# Designing a minibinder for a TnsA endonuclease domain protein

The target is a TnsA endonuclease N-terminal domain-containing protein from Microbacterium.

Target sequence: MWCESQFERDELMWLDYGGQAERVWSQPFGVVFGVRSPMAGHWHVPDFLLQMSDGSYAVRDVRPEELIDEYAQLQFDETARVSATLGWQYQVLSGHSLHATRVVEWLSASRHDRCRPPAAVKDRILEAATLGKTRRELCELASPDCPPLACAWIDNLAWRRLLELDLSAVFNSNTLLTTAHRERTDAIGV

Starting binder sequence: MVEKLAKKNKVLKLPDDTYLIQNPGVYMELPRYYKEKKLSKEEQEKLREELYKIMEEKAKENEKKQ

This is the structural model for those sequences.
């Protein structure tokens, strides 16, 4: 059984994994709805305000789907409308799959700088995984004499999303990891 | 009533009579080093003032579009 504080901790982990948010304010402000709102006389404190890496802002509420009743839905709809007038994105997050959350949590154990591969090793791993390779194959490539020593390096690259994976699949030595795709732009051609 | 709240808390009025009332909140930096940052009272107040400026700027921008 999940509680609201565990939902919030999981969401913060997912925001960190996503890499798009730079600043987070928890419970940043109260919204007191205007007299013409169906929520007039009520108020709401959103769970998060995010400053994204591109400079945009986003408002988030976290609520398990089974706890979203008619009142909560109306509250969220009005919060979305207010956010839109400010040019801020709004989203209600009902959580992530338990499996995907456990995979991301596993990867988070390798988030530290000490788990980063040396630059030359990172480049070899990312080149080799362009069309996909198993986690085991990448560990063997990165540390041929002792592949288990490279597991933290591979998991670090997956945590940083430089290697991508299917979070719905079983995570083990056979997990397929693929180098993150970037589209080319005209800036490269000039 | 809103003027009295503005004297106690930082409050912004939006065009549809919606108000945003500053909350102390918890500031956190992402990515990869997620955890609550232990800040002095002065540092926390400075970051709350920064949030208020962000809210104020957006409220003024929205008024110009009216």

All structures and binding effects described here are computed predictions, and none has been measured in an experiment.

## The second strand and the interface loops

What does T18S, in the binder's second strand, do?

The predicted effect is neutral, so the starting design remains the template, the running best from which each mutant is made. Serine keeps the hydrogen bond to the backbone of target G34 but, lacking threonine's methyl group, loses contact with target V82. That contact appears dispensable here.

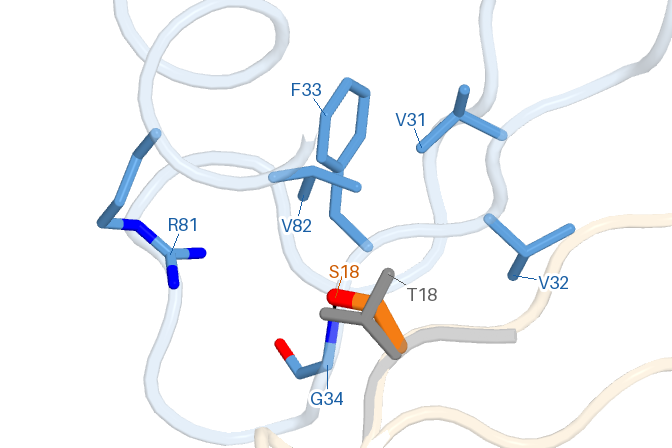
T18S beside target G34 and V82, with the old side chain gray, the new one orange and target residues blue. Only one of the repeated predictions is pictured each time, with dashes for its possible hydrogen bonds; only those that persist from model to model count as bonds in the text.

How do V26F in a loop and N62Q in the second helix fare together?

The calculation shows no clear preference, and neither is kept. Binder residue 26 bonds to target S26 through its backbone, which phenylalanine can also do. Q62 replaces packing against target T85 with a hydrogen bond to that residue's backbone.

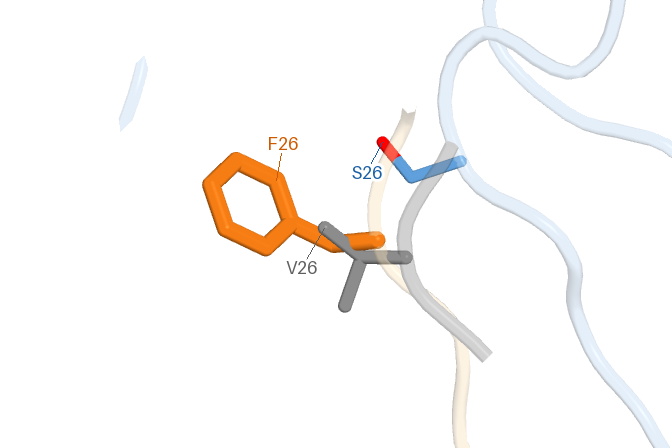
V26F beside target S26.

What follows from L30Y, in the loop after the third strand?

It is computed to be favorable and enters the template. Leucine lies against target L15, D16, A21 and V24 and pairs with the backbone of target E22, whereas tyrosine only grazes E22. Binder V26 gains packing with target W25 and P28, but other contacts disappear, leaving the improvement without a clear explanation.

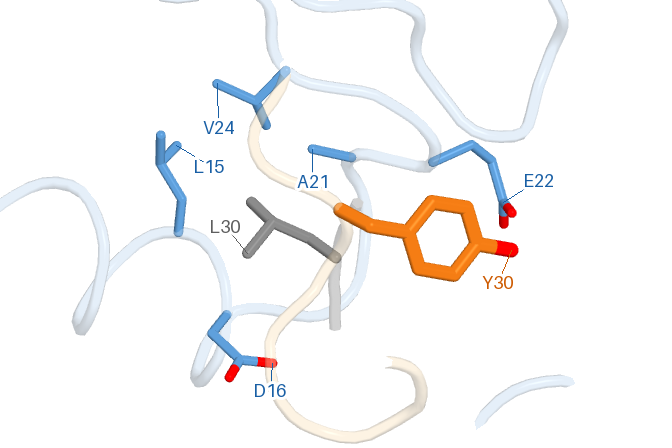
L30Y among target L15, D16, A21, E22 and V24.

How does D17A, just before the second strand, compare?

The predicted effect is negative, and D17 stays. Both residues merely brush the target around V32 and G34. The cost may be indirect, since binder V26 leaves target W25 and binder R32 loses its hydrogen bond to target D16.

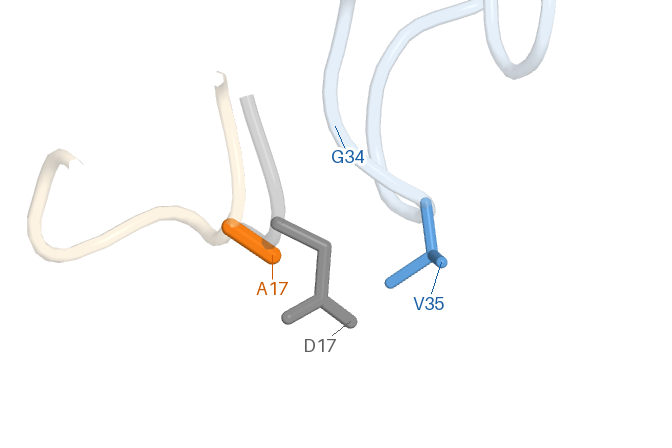
D17A near target G34 and V35.

## The helices and the long loop

What happens with Y27N in the third strand and Y34W in the long loop that follows?

The pair is favored by the calculation, and both carry forward. Binder residue 27 gives up its backbone pairing and packing with target S26, while residue 34 has no lasting target contact in either form. The binder shifts, bringing its V2 against target L49, Y57 and W88. This hydrophobic contact may help, but neither mutation can be credited alone.

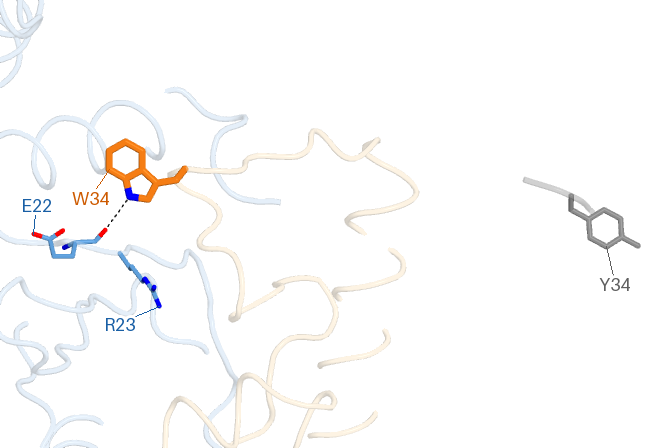
Y34W near target E22 and R23, with the earlier binder laid onto the mutant's pose.

What is the effect of N62L, in the second helix?

This mutant is computed to be unfavorable and is set aside. The pose changes, moving residue 62 from target V35 to T85. Binder V2 leaves target L49, Y57 and W88, a loss that may outweigh anything the leucine adds.

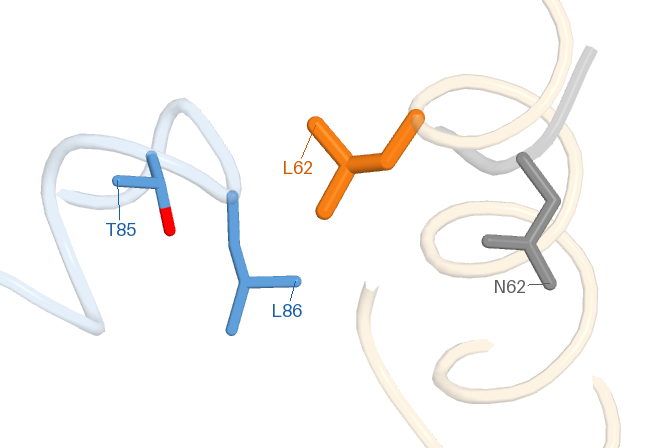
N62L near target T85 and L86, with the earlier binder laid onto the mutant's pose.

How does the long loop respond to P31E?

The calculation disfavors it, so proline stays. Its ring rests against target R23 and W25, while glutamate finds no stable partner and the binder moves, again displacing V2. Proline probably supplies both a compact packing surface and a restrained backbone, which a flexible, charged residue lacks.

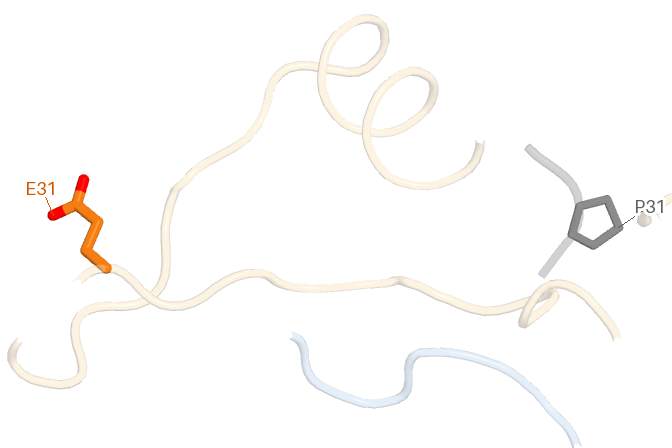
P31E, with the earlier binder laid onto the mutant's pose and no target residue close enough to draw.

What comes of V2L in the first helix, M55E in the second and Q66V at the C-terminus?

The predicted effect is strongly negative, and all are dropped. In the template, V2 meets target L49, Y57 and W88, M55 meets target G30, V32, W43 and V45, and Q66 meets target V35. The mutant cannot be placed reliably. A charge in methionine's nonpolar surroundings is a plausible cause, though M55E is not tested alone.

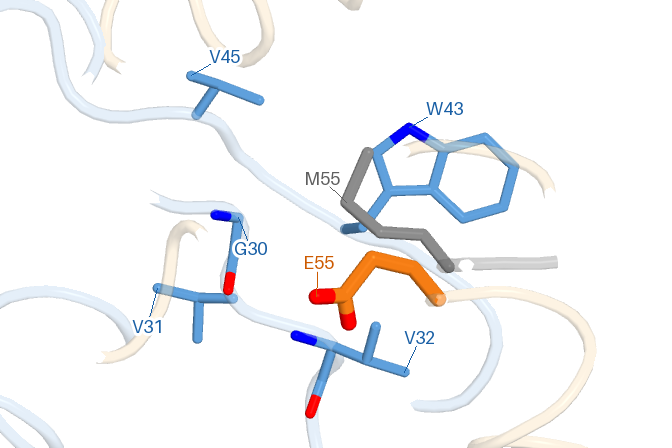
M55E near target V32, W43 and V45, with the mutant laid onto the earlier binder's pose.

What does K38N do in the long loop?

Its predicted effect is positive, and it joins the template. Neither side chain holds a contact with the target. Binder R32 gains a salt bridge to target D16 while binder L20 leaves target W88, so the benefit is presumably indirect.

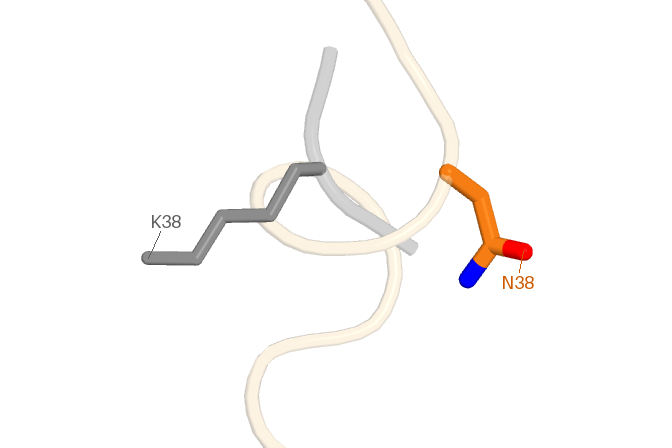
K38N, with the earlier binder laid onto the mutant's pose and no target residue within drawing range.

How does Y30L, which restores the starting loop residue, fare?

It is strongly disfavored by the calculation, and Y30 stays. Leucine reaches target V24, whereas tyrosine has no persistent contact. However, the pose shifts, taking binder M1 off target L86 and W88 and binder V2 off target Y57. Those losses may outweigh the local gain.

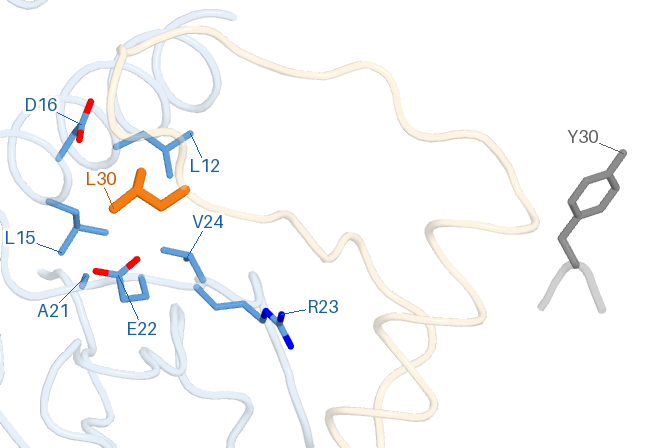
Y30L near target E22, R23 and V24, with the earlier binder laid onto the mutant's pose.

What if Y30L comes with L5F in the first helix and L47G in the second?

The combination is computed to be favorable and becomes the template. F5 loses leucine's contact with target F29, L30 skims target E22 and R23, and residue 47, previously unengaged, hydrogen-bonds through its backbone to target W25. In the shifted pose, binder N23 and P24 meet target W2. Glycine may allow a closer approach, but no single mutation earns the credit. The effect of Y30L seems to depend on its company.

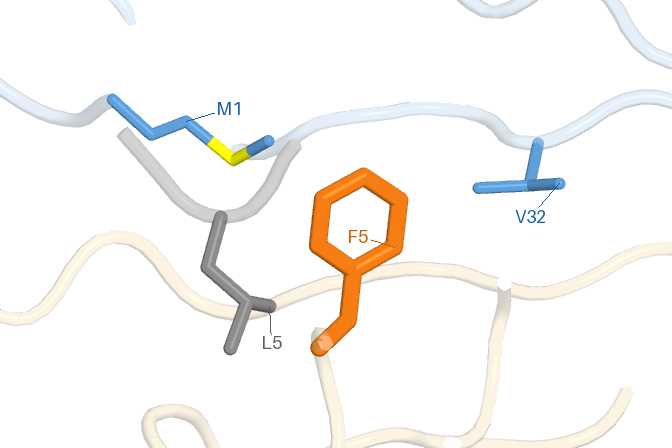
L5F near target M1 and V32, with the earlier binder laid onto the mutant's pose.

## The third strand and its flanking loops

How do E29G in the third strand, L30F beside it and I54V in the second helix compare?

They are computed to make little difference, and the template stands. G29 loses packing with target F7 and L12 but preserves the backbone pairing with target V24. F30 leans on target R23, and the smaller V54 keeps target Y57 but loses W88. Gains and losses may cancel.

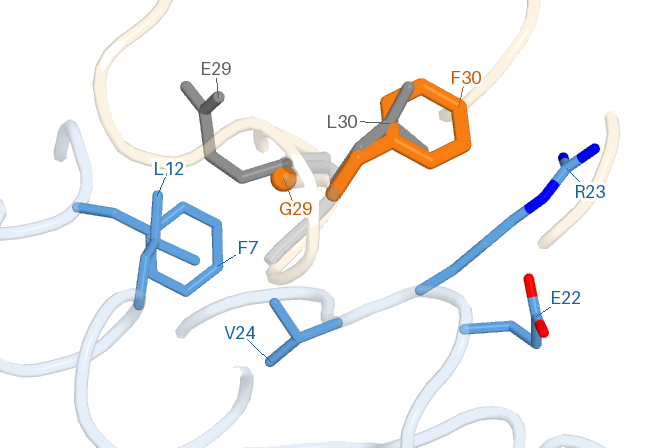
E29G and L30F with target F7, L12, R23 and V24.

What results from E29D in that strand and P31N in the long loop?

The predicted effect is strongly negative, and neither is retained. The shorter D29 still pairs with target V24 but no longer reaches F7 or L12. P31 nestles among target L15, D16, A21, R23 and V24, and asparagine loses this whole patch. Since the mutant containing E29G tolerates a similar loss at 29, proline's removal is the likelier cause.

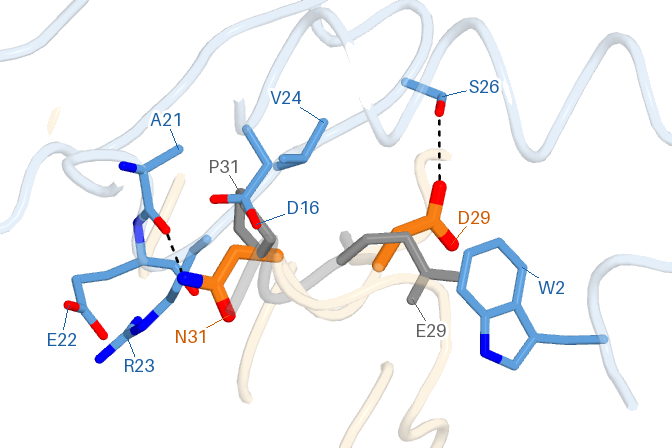
E29D and P31N with target D16, A21, R23 and V24.

And what if P31N is paired with E29H?

This pair is computed to be unfavorable, though less severely, and is also dropped. H29 keeps the backbone pairing and trades target F7 and L12 for contact with V24. N31 forms a backbone hydrogen bond with target E22, which apparently cannot replace proline's packing.

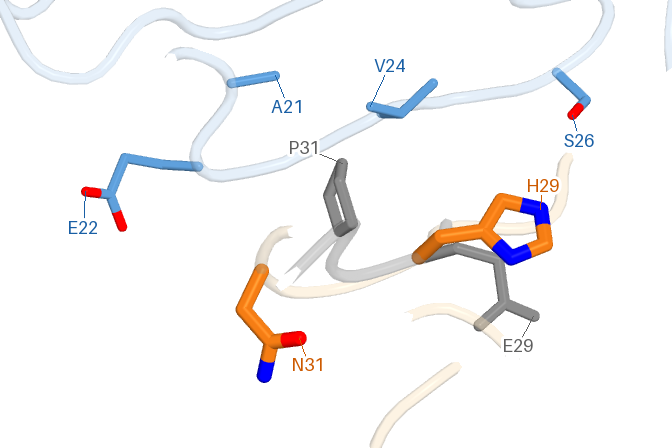
E29H and P31N near target E22 and V24, with the earlier binder laid onto the mutant's pose.

What does V26P do, just before the third strand?

The calculation strongly disfavors it, so valine remains. V26 sits against target W25, while proline only brushes target M1, S26 and Q27. The pose shifts, and neighboring binder residues lose target W2 and S5. Proline lacks the amide hydrogen of valine and phenylalanine and restricts the backbone, which may distort this loop.

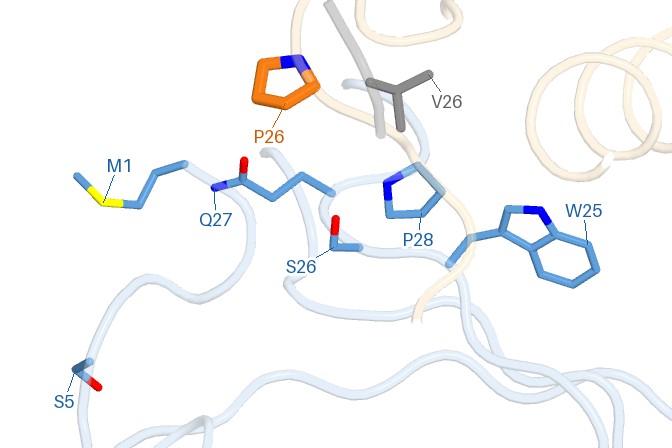
V26P among target M1, S5, W25, S26 and Q27.

## Around the second strand

How do L20H in the second strand and the loop mutations P24K and E36L fare?

Together they are computed to be highly unfavorable, and none is kept. The more polar H20 loses leucine's packing with target F29, V31 and L86. K24 loses proline's contact with target W2, and L36 exchanges a salt bridge to target R111 for contact with target L12. The pose moves, and any of these changes could contribute.

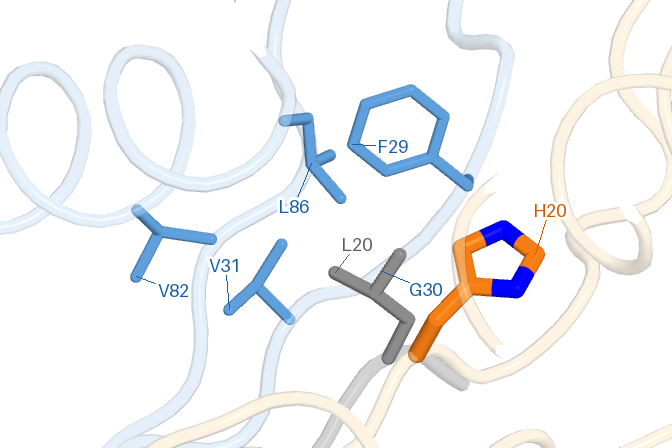
L20H beside target F29, V31 and L86.

What about D16T in a loop, T18I in the second strand and L51M in the second helix?

The predicted effect is negative, leaving the template unchanged. T16 and I18 gain contact with target T85, and M51 adds target F29 and L49 to W25 and P28. Isoleucine, however, loses the hydrogen bond to target G34 that both threonine and serine make. The hydroxyl may matter more than extra packing, although this mutant does not isolate it.

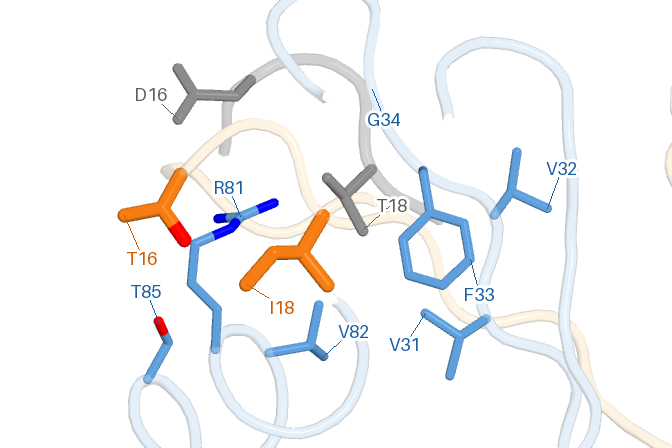
D16T and T18I near target G34, V82 and T85.

What happens when N23M, after the second strand, accompanies P31N?

The pair is strongly disfavored by the calculation and is not adopted. M23 lies against target F29, G30 and V45, giving up asparagine's contact with target W2 and hydrogen bond to the backbone of target Q27. N31 bonds through its backbone to target R111 but abandons proline's patch. Either loss could be responsible.

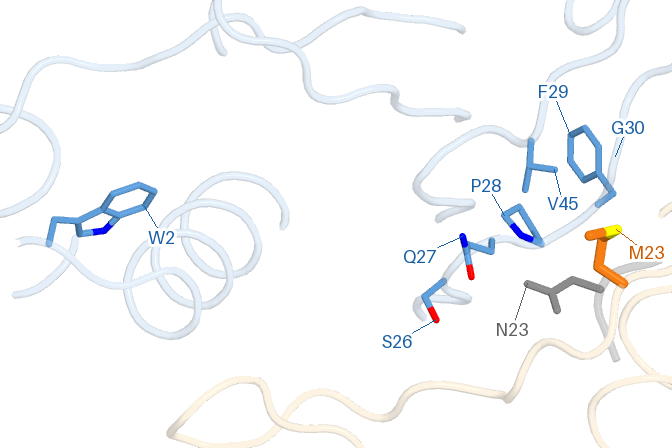
N23M among target W2, Q27, F29, G30 and V45.

## The whole interface

The best design is the mutant that adds L5F, Y30L and L47G to its template. It differs from the start by L5F, Y27N, Y34W, K38N and L47G, is computed to be far more favorable, and has a confidently modelled interface.

Its sequence: MVEKFAKKNKVLKLPDDTYLIQNPGVNMELPRYWKEKNLSKEEQEKGREELYKIMEEKAKENEKKQ

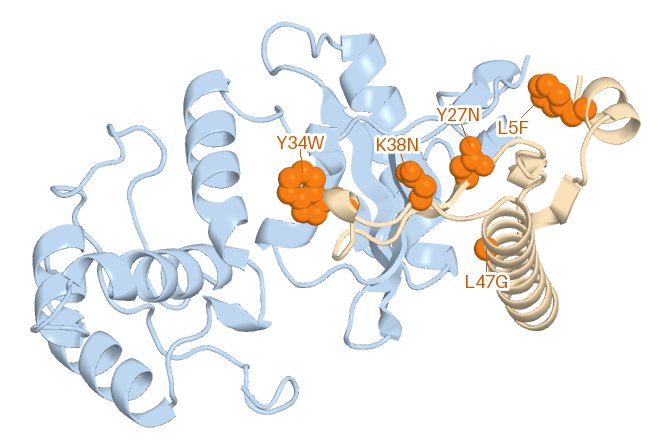
The whole complex, with the target pale blue, the binder pale orange and side chains that differ from the start as orange spheres.

The predictions favor a binder that pairs its backbone with the target's: binder Y19, I21, N27 and E29 bond to target V32, G30, S26 and V24, respectively. Nonpolar side chains surround this pairing. Binder L20 covers target F29, V31 and L86, while binder L51, I54 and M55 cover target W25, P28, F29, Y57 and W88.

In the long loop, the predictions favor proline at 31, by target L15, A21 and V24. The best model also lays the large ring of binder W34 against target L12 and M13, with acidic binder E36 and E50 facing target R111 and R23. A small hydroxyl-bearing residue appears to suit binder position 18, and asparagine position 23. D17 and N38 are favored over the alternatives tried despite little direct contact.

The calculations argue against proline at binder position 26, replacing proline at 31 and, in the pose tested, leucine at 62. Less certainly, because the mutations come in groups, they argue against polar or charged residues at 20 and 55, and against trading the hydrogen bonds at 18 and 23 for hydrophobic bulk.